# Fitting a minibinder to the C-terminal helices of a Campylobacter repeat protein

The site on this tetratricopeptide repeat protein, from an unclassified Campylobacter, posed a mixed chemical problem. A binder had to cover a patch of alanine, leucine and aromatic side chains while accommodating the charges and polar groups around it.

Target sequence: MKRMFMLFALCVFFCNSYAKDYFKLGFEAYENLDFYQASKYFKKGCDLGQEAACYGLGDLYHKGLGVPQSYAQSIKYHKKACELGHKNSCFNLGALFSNGDGVQRSYVQALKYHKKACELGDNEACNNVALIYANGLGVLQNYDQALKYLEKACKFGHEKACKFFSDL

Starting binder, 72 residues: MSERLEAFERVLERYRERFPDLPIIVLIARRRARDEDEFMDRVLRQLERARSSIDDPRFSELLERAREAARR

Structure prediction before any mutation:
């Protein structure tokens, strides 16, 4: 059973790494300013569960590059990328809801996505969670949670967060 | 809470929207300080440390008012 499970896991991993990397293809088209072709590659990759391709497509919709600009479509694909573990998409969603860029501002939603990005190691997202709790932005002020996430931010290398723990 | 500490905290609250790091500074100082005097001293030291990286005349105003409140 242990050997059978290992072989199955290696097969799944190998098959996934053998699949065409549509993010790479989409990014090449993007760099050549062929945004329509980039959107087609990113769509294919995203449909196959490539989280970076979902992020690339969400970015194109946010900017209106190669596709009609749409915050709704941008959020849709960034949500999928975030659910698949794409750190920067989780952060971008947190920022969108914090600022109200193309959506109604919601610190509850910002916390949800910044916490996810923080769990994935995004130190700025960790710091943003700490600031939301410390200032009571749209949620009940919670100093214990603020301190917890500030410590995480420092642990992941957030310079300003670490400076708060230094003694003079 | 003493009148000094209340005055000190009122000064910090007045500037909170402009300097959103203030609740973090207060939180850290409160967890480390043994008494009110040490708490206010720790906050003031953090504010002085931050001054060199903040180019805003309202920050100097905050620091002066916080020092004044702490002296009582």
């Amino acid at each position: 059973m242990k050997r059978m499970f290992m072989l199955f896991a290696l097969c799944v991993f190998f098959c996934n790494s053998y699949a065409k990397d549509y993010f790479k293809l989409g990014f090449e088209a993007y760099e050549n300013l062929d945004f329509y072709q980039a959107s087609k590659y990113f769509k294919k990759g995203c449909d196959l569960g490539q989280e970076a391709a979902c992020y690339g497509l969400g970015d194109l919709y946010h900017k209106g590059l190669g596709v009609p600009q749409s915050y709704a479509q941008s959020i849709k694909y960034h949500k999928k990328a975030c659910e698949l573990g794409h750190k920067n998409s989780c952060f971008n969603l947190g920022a969108l809801f914090s600022n109200g860029d193309g959506v109604q501002r919601s610190y509850v939603q910002a916390l949800k996505y910044h916490k996810k990005a923080c769990e994935l190691g995004d130190n700025e997202a960790c710091n943003n969670v700490a600031l939301i709790y410390a200032n009571g932005l749209g949620v009940l002020q919670n100093y214990d949670q603020a301190l917890k996430y500030l410590e995480k931010a420092c642990k992941f290398g957030h310079e300003k967060a670490c400076k708060f723990f230094s003694d003079l | 809470m003493s009148e000094r500490l209340e005055a000190f905290e009122r000064v910090l609250e007045r500037y909170r929207e402009r300097f959103p790091d203030l609740p973090i500074i207060v939180l850290i100082a409160r967890r480390r300080a043994r008494d009110e005097d040490e708490f206010m001293d720790r906050v003031l030291r953090q504010l002085e440390r931050a001054r060199s990286s903040i180019d805003d005349p309202r920050f100097s105003e905050l620091l002066e008012r916080a020092r004044e409140a702490a002296r009582r």

All structures and outcomes here came from a structural model, so they are plausible predictions that have not been verified by experiment.

Initially, the binder's second helix laid I24, I25, L27 and I28 across a patch that included target A134, Y143, L147, L150, F164 and F165. Binder D21 formed a salt bridge with target K160, and arginines on the third helix reached target D167 and L168. Each candidate was made from the current lead and compared with it. All mutations were in the binder.

## The hydrophobic patch and its charged rim

The first candidate combined I to V at position 24, R to G at position 31 and R to F at position 45, and was predicted to bind more weakly. The original residues had touched target A134, L150 and F164, paired with D144, and rested on L168, respectively. No reliable pose emerged, so reduced packing and a lost salt bridge were only plausible explanations.

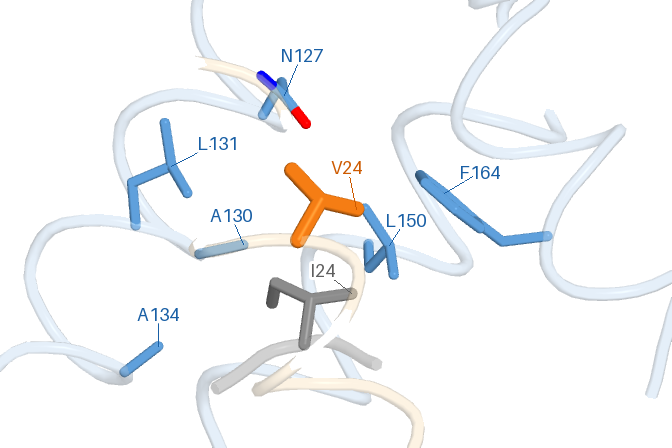
I to V at position 24 near target A134, L150 and F164, with the old side chain gray, the new one orange and target residues blue. The close-ups each come from a single predicted structure, whose polar contacts are dashed; the description keeps to bonds found in a majority of the models.

Changing R to W at position 32 and R to Q at position 45 was predicted to diminish binding. Binder R32 had hydrogen-bonded to the backbone of target F165 and formed a salt bridge with D167. Tryptophan could not supply that charge, although the model gave no dependable view of the new contacts.

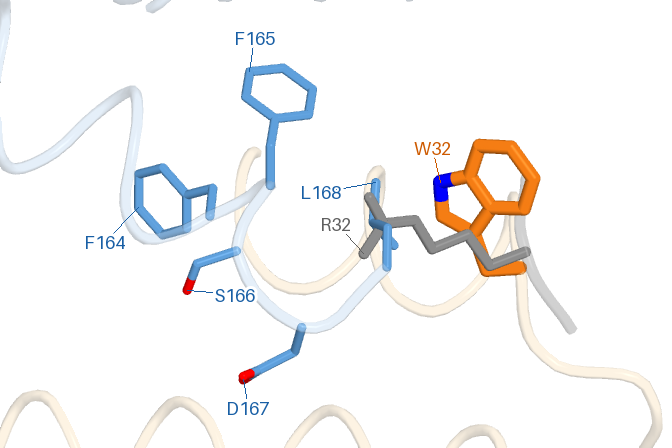
R to W at position 32 beside target F165, D167 and L168.

With R to N at position 16, D to H at position 21 and I to V at position 25, predicted binding weakened. The old side chains had engaged target N135, K160 and F164. The candidate could not be placed with confidence, but shorter reach and the missing negative charge may both have mattered.

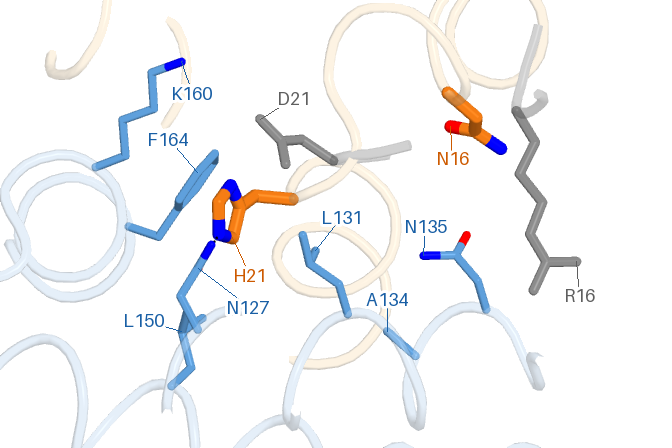
D to H at position 21 and R to N at position 16, with target N135, K160 and F164.

Pairing D to L at position 21 with R to W at position 32 was also expected to diminish binding. These mutations removed the charged partners of target K160 and D167. The pose was uncertain, but extra hydrophobic surface apparently failed to compensate.

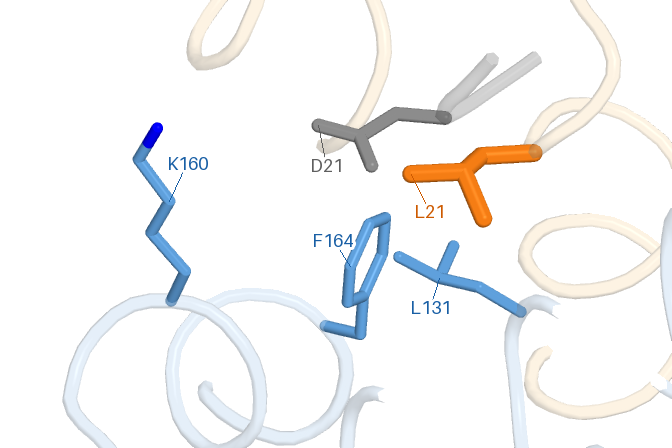
D to L at position 21 near target L131, K160 and F164.

The candidate carrying P to Q at position 20, I to L at position 24 and I to V at position 28 was predicted to bind more tightly and became the current lead. L24 kept target L150 and F164 and reached A130 and L131. V28 still lay against target F164 and F165, and Q20 preserved the backbone hydrogen bond to target N135. Elsewhere, binder Q46 gained a bond to the backbone of target K163, while binder R16 lost a bond to N135. Leucine, which branches farther from the backbone than isoleucine, may have fitted better, but its contribution was not isolated.

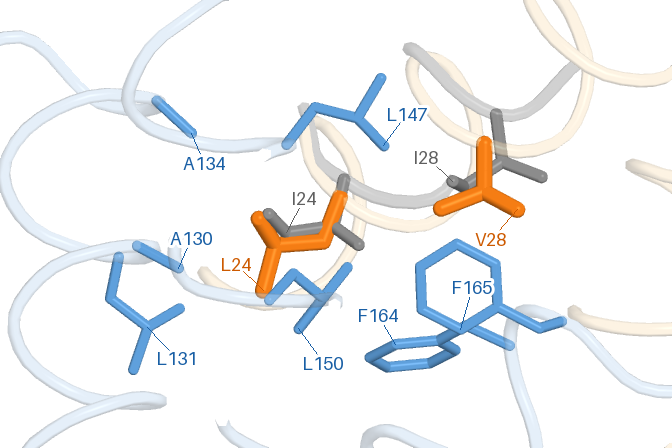
I to L at position 24 and I to V at position 28, among target A130, L131, L150, F164 and F165.

## The target's chain end and the neighboring patch

Mutating L to V at position 27 and Q to Y at position 46 was predicted to boost binding, and both were carried forward. V27 retained target Y143 but let go of A146 and L147. Y46 gave up the bond to target K163 and lay against F164, D167 and L168. Binder I25, V28 and R32 also picked up L168, while R32 and R42 lost their salt bridges to target D167. Enclosing the target's last residue seemed to outweigh those losses.

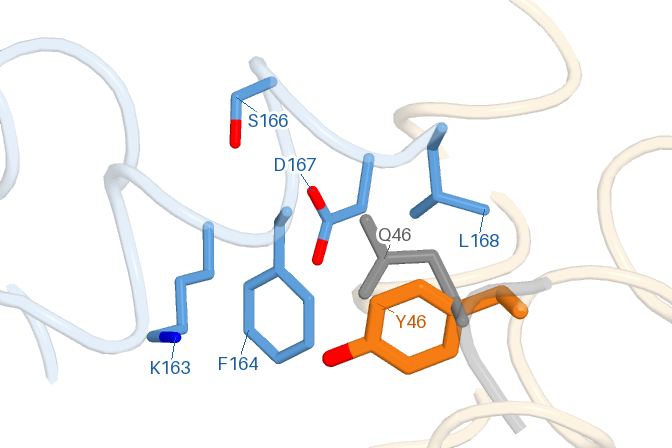
Q to Y at position 46 beside target K163, F164, D167 and L168.

Next came Q to N at position 20, R to H at position 32 and R to M at position 42, together predicted to diminish binding sharply. N20 kept the backbone bond to target N135. However, H32 lost arginine's bonds to the backbone of target F165 and L168, and M42 merely touched L168 where arginine had hydrogen-bonded. Leaving that backbone without its partners was a likely cost.

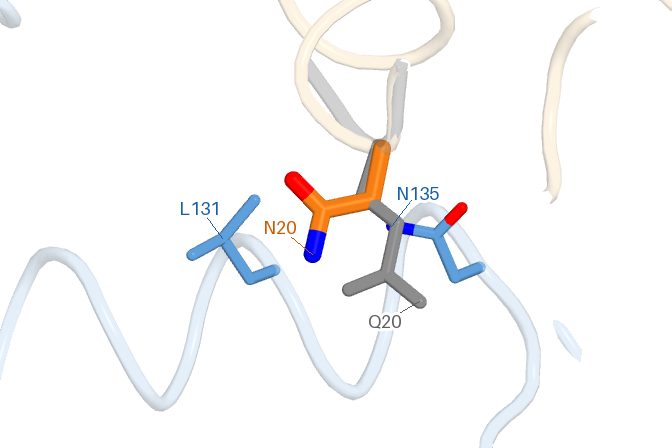
Q to N at position 20 near target L131 and N135.

Introducing R to K at position 32 and E to R at position 68 tightened predicted binding, and this candidate became the current lead. K32 preserved the backbone bonds to target F165 and L168 and added packing against L168, consistent with lysine's flexible hydrocarbon stem and hydrogen-bonding tip. Position 68 had no lasting target contact before or after, though an indirect effect remained possible.

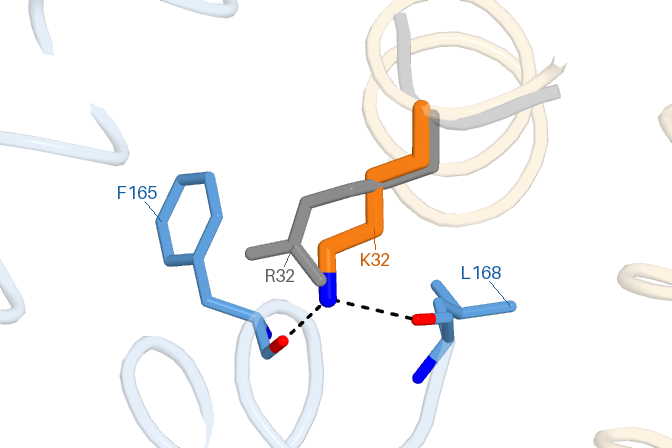
R to K at position 32 with target F165 and L168.

A candidate with L to I at position 24 and R to M at position 42 was predicted to bind more weakly. I24 touched the same target residues as leucine, so its contacts explained little. M42 again replaced a backbone bond to target L168 with packing, and binder K32 lost its own bond to L168, suggesting a looser hold on the chain end.

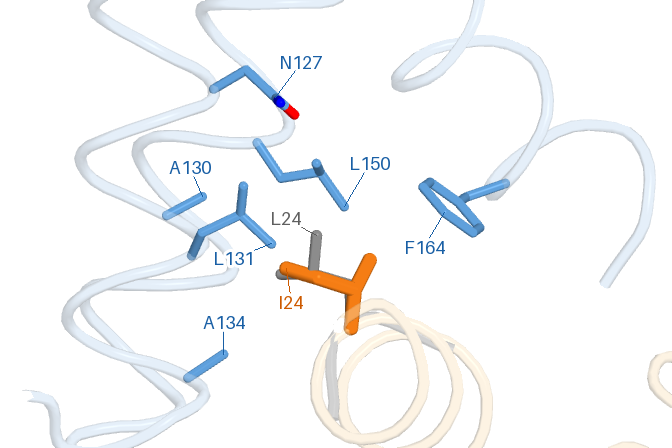
L to I at position 24 among target A130, L131, A134, L150 and F164.

Changing K to Y at position 32 and R to Y at position 42 left predicted binding about the same, and the current lead stayed. Y32 traded its backbone bonds for a hydrogen bond to target E151 and rested on F165 and L168. Y42 bonded to the backbone of target F164 instead of L168. Binder R49 gained a salt bridge with target D167, but binder I25 and V28 lost touch with L168. The gains and losses apparently balanced.

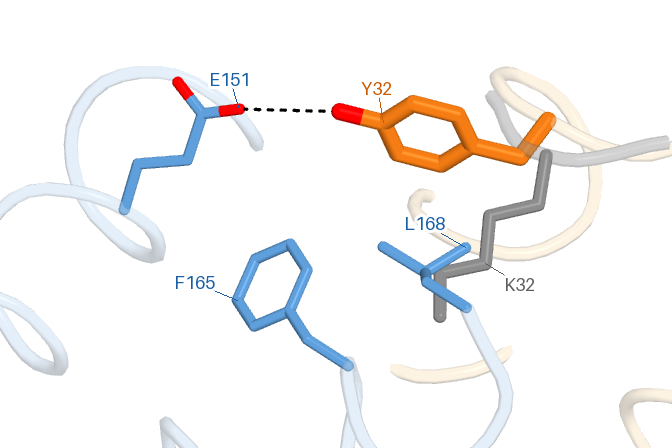
K to Y at position 32 near target E151, F165 and L168.

## Around target F164

The combination of P to V at position 23, A to I at position 29 and Y to K at position 46 was predicted to bind much more weakly. Contacts at positions 23 and 29 were essentially unchanged. K46 bonded to the backbone of target K163 but abandoned tyrosine's packing on F164, D167 and L168, while binder I25 lost its contact with L168 and K32 its hydrogen bond there. This pointed toward a need for broad packing at position 46, without proving it.

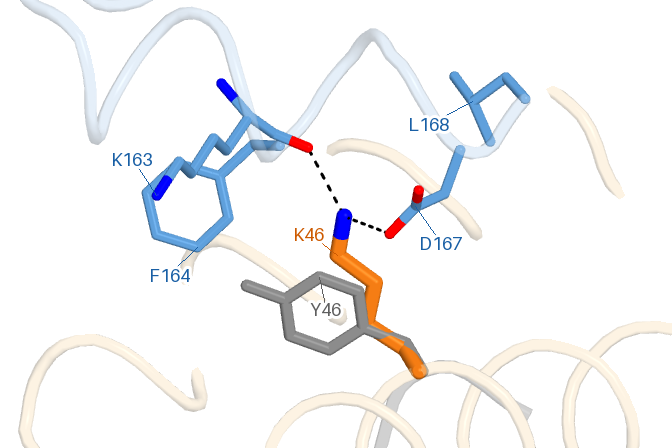
Y to K at position 46 beside target K163, F164, D167 and L168.

Mutating Q to N at position 20 and I to W at position 25 greatly diminished predicted binding. Q20 had bonded to target N135 through its backbone, and I25 had fitted against target F164 and L168. A bulky indole may have crowded that space, though no trustworthy pose was available to show it.

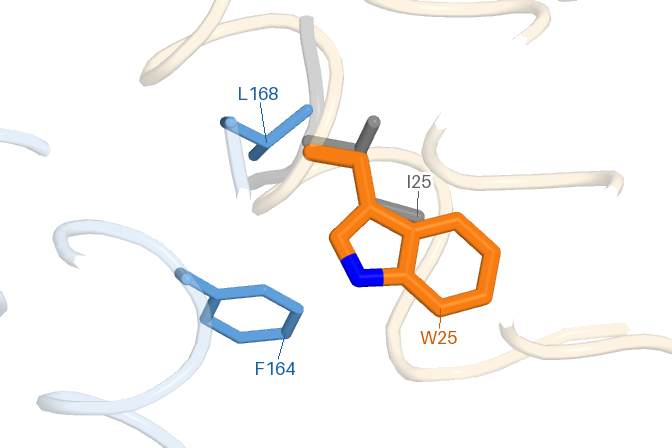
I to W at position 25, overlaid on the earlier design's pose, with target F164 and L168.

With Q to S at position 20, V to Y at position 28 and K to T at position 32, the binder was expected to bind far more weakly. Neither S20 nor T32 maintained contact with the target, and Y28 exchanged target F164 for L147. Binder D21 lost target K160 and F164, while binder P23 and L24 picked up target Y143. The whole helix seemed to have shifted, perhaps pushed by the larger ring and freed by the loss of lysine.

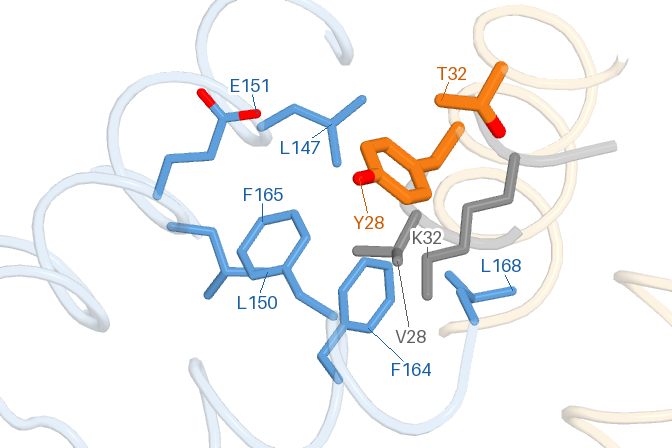
V to Y at position 28 and K to T at position 32, near target L147, F164, F165 and L168.

Replacing charges through D to Y at position 21 and R to M at position 49 was predicted to diminish binding. Y21 hydrogen-bonded to target N127 and spread over L131, L150, K160 and F164, but the K160 salt bridge disappeared. M49 touched target D167 without bonding to its backbone, and binder Q20 and P23 lost target N135. Wider packing apparently did not repay the lost polar interactions.

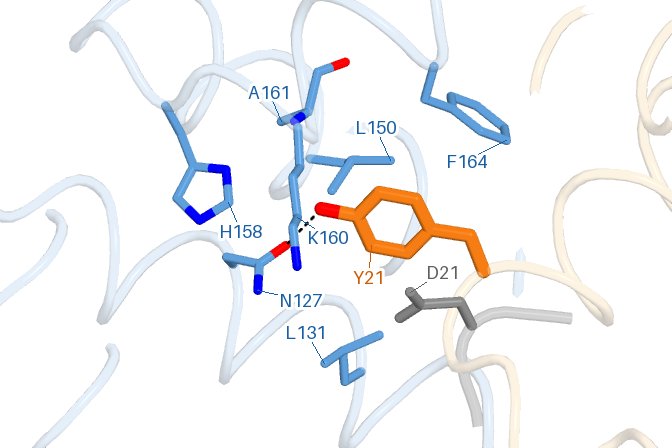
D to Y at position 21 among target N127, L131, K160 and F164.

## The surface from target A130 to F164

The candidate bearing E to R at position 6, P to A at position 23 and I to V at position 54 was predicted to bind more tightly and became the current lead. A23 kept target A134 but lost N135, binder L24 lost A134, and positions 6 and 54 made no persistent target contact. The contacts did not explain the gain. Alanine may have suited the helix better than proline, or the other mutations may have acted indirectly.

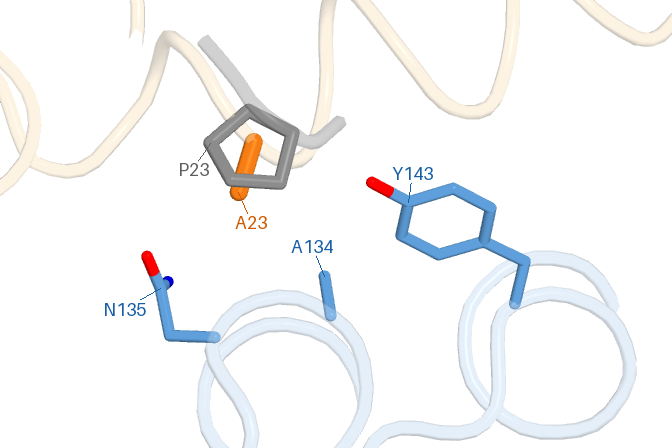
P to A at position 23 near target A134, N135 and Y143.

Together, I to K at position 25, A to S at position 29 and Y to F at position 46 were predicted to weaken binding greatly. I25 and Y46 had both covered target F164 and L168, whereas A29 had only grazed L168. The model found no convincing arrangement, but placing a charge against those hydrophobic residues was a plausible liability.

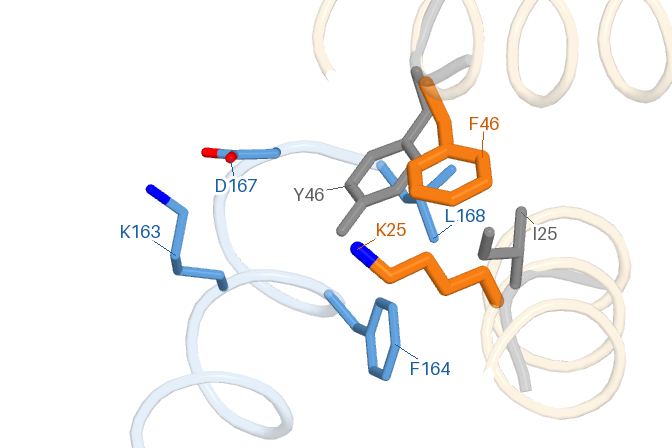
I to K at position 25 and Y to F at position 46, overlaid on the earlier design's pose, with target F164, D167 and L168.

Changing L to T at position 24 and R to Y at position 49 caused a large drop in predicted binding. The smaller, polar T24 kept target L150 and F164 but no longer reached A130 or L131. Y49 only brushed target K163 and D167, where arginine had formed a salt bridge with D167. Either loss could have contributed.

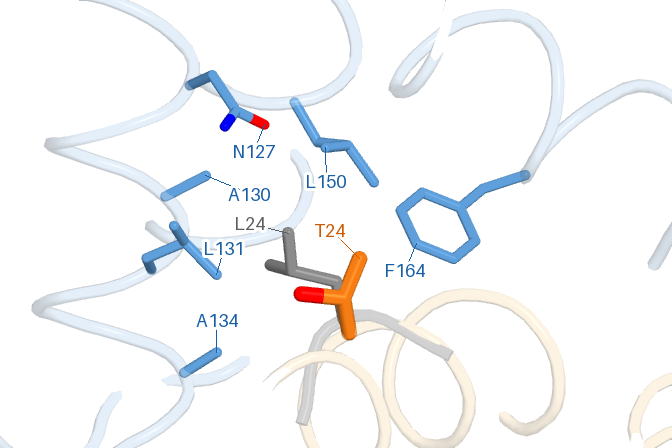
L to T at position 24 among target A130, L131, L150 and F164.

The pairing of A to G at position 23 with L to P at position 24 was predicted to bind far more weakly. A23 had touched target A134, and L24 had filled the adjoining hydrophobic patch. No reliable pose resulted. Glycine's flexibility and proline's missing backbone NH could both have destabilized the binding helix.

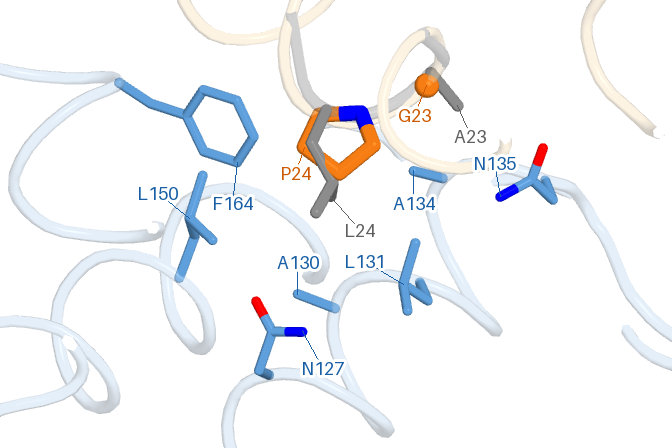
L to P at position 24 and A to G at position 23, overlaid on the earlier design's pose, with target L131, A134, L150 and F164.

## The interface as a whole

The best design was the candidate that introduced R6, A23 and V54, having inherited Q20, L24, V27, V28, K32, Y46 and R68. It was predicted to bind far more tightly than the starting binder, with a confidently modelled interface.

Final sequence: MSERLRAFERVLERYRERFQDLALIVVVARRKARDEDEFMDRVLRYLERARSSVDDPRFSELLERARRAARR

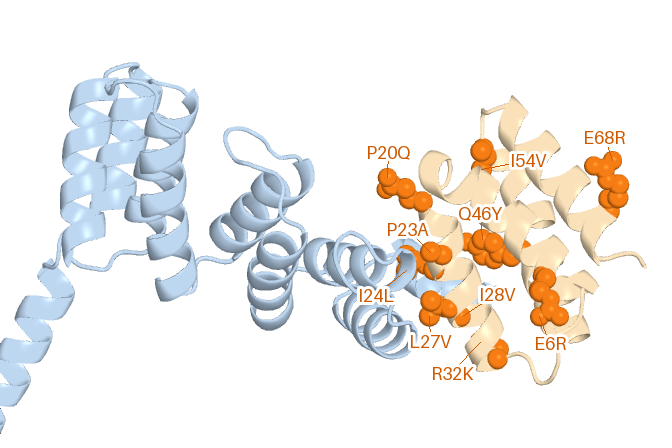
The final complex, with the target pale blue, the binder pale orange and side chains that differ from the start as orange spheres.

Because mutations always came in groups, preferences at single positions remained inferences. The predictions favored modest aliphatic side chains along the binder's second helix: A23 against target A134, L24 spanning A130, L131, L150 and F164, V27 on Y143 and L147, and I25 and V28 against F164 and L168. From the third helix, they favored the broad ring of Y46 over target F164, D167 and L168.

Around that core, they favored an acid at binder position 21 for target K160, and arginines at positions 16 and 49 for target N135 and D167. Positions 32 and 42 suited long hydrogen-bond donors, either lysine and arginine reaching the target's terminal backbone or a pair of tyrosines, which did about as well through different contacts.

The predictions disfavored combinations that shortened the side chain at position 24 or put proline there, placed large rings at 25 or 28, introduced lysine at 25 or 46, or exchanged the rim's salt bridges and hydrogen bonds at 21, 42 and 49 for mainly hydrophobic contact.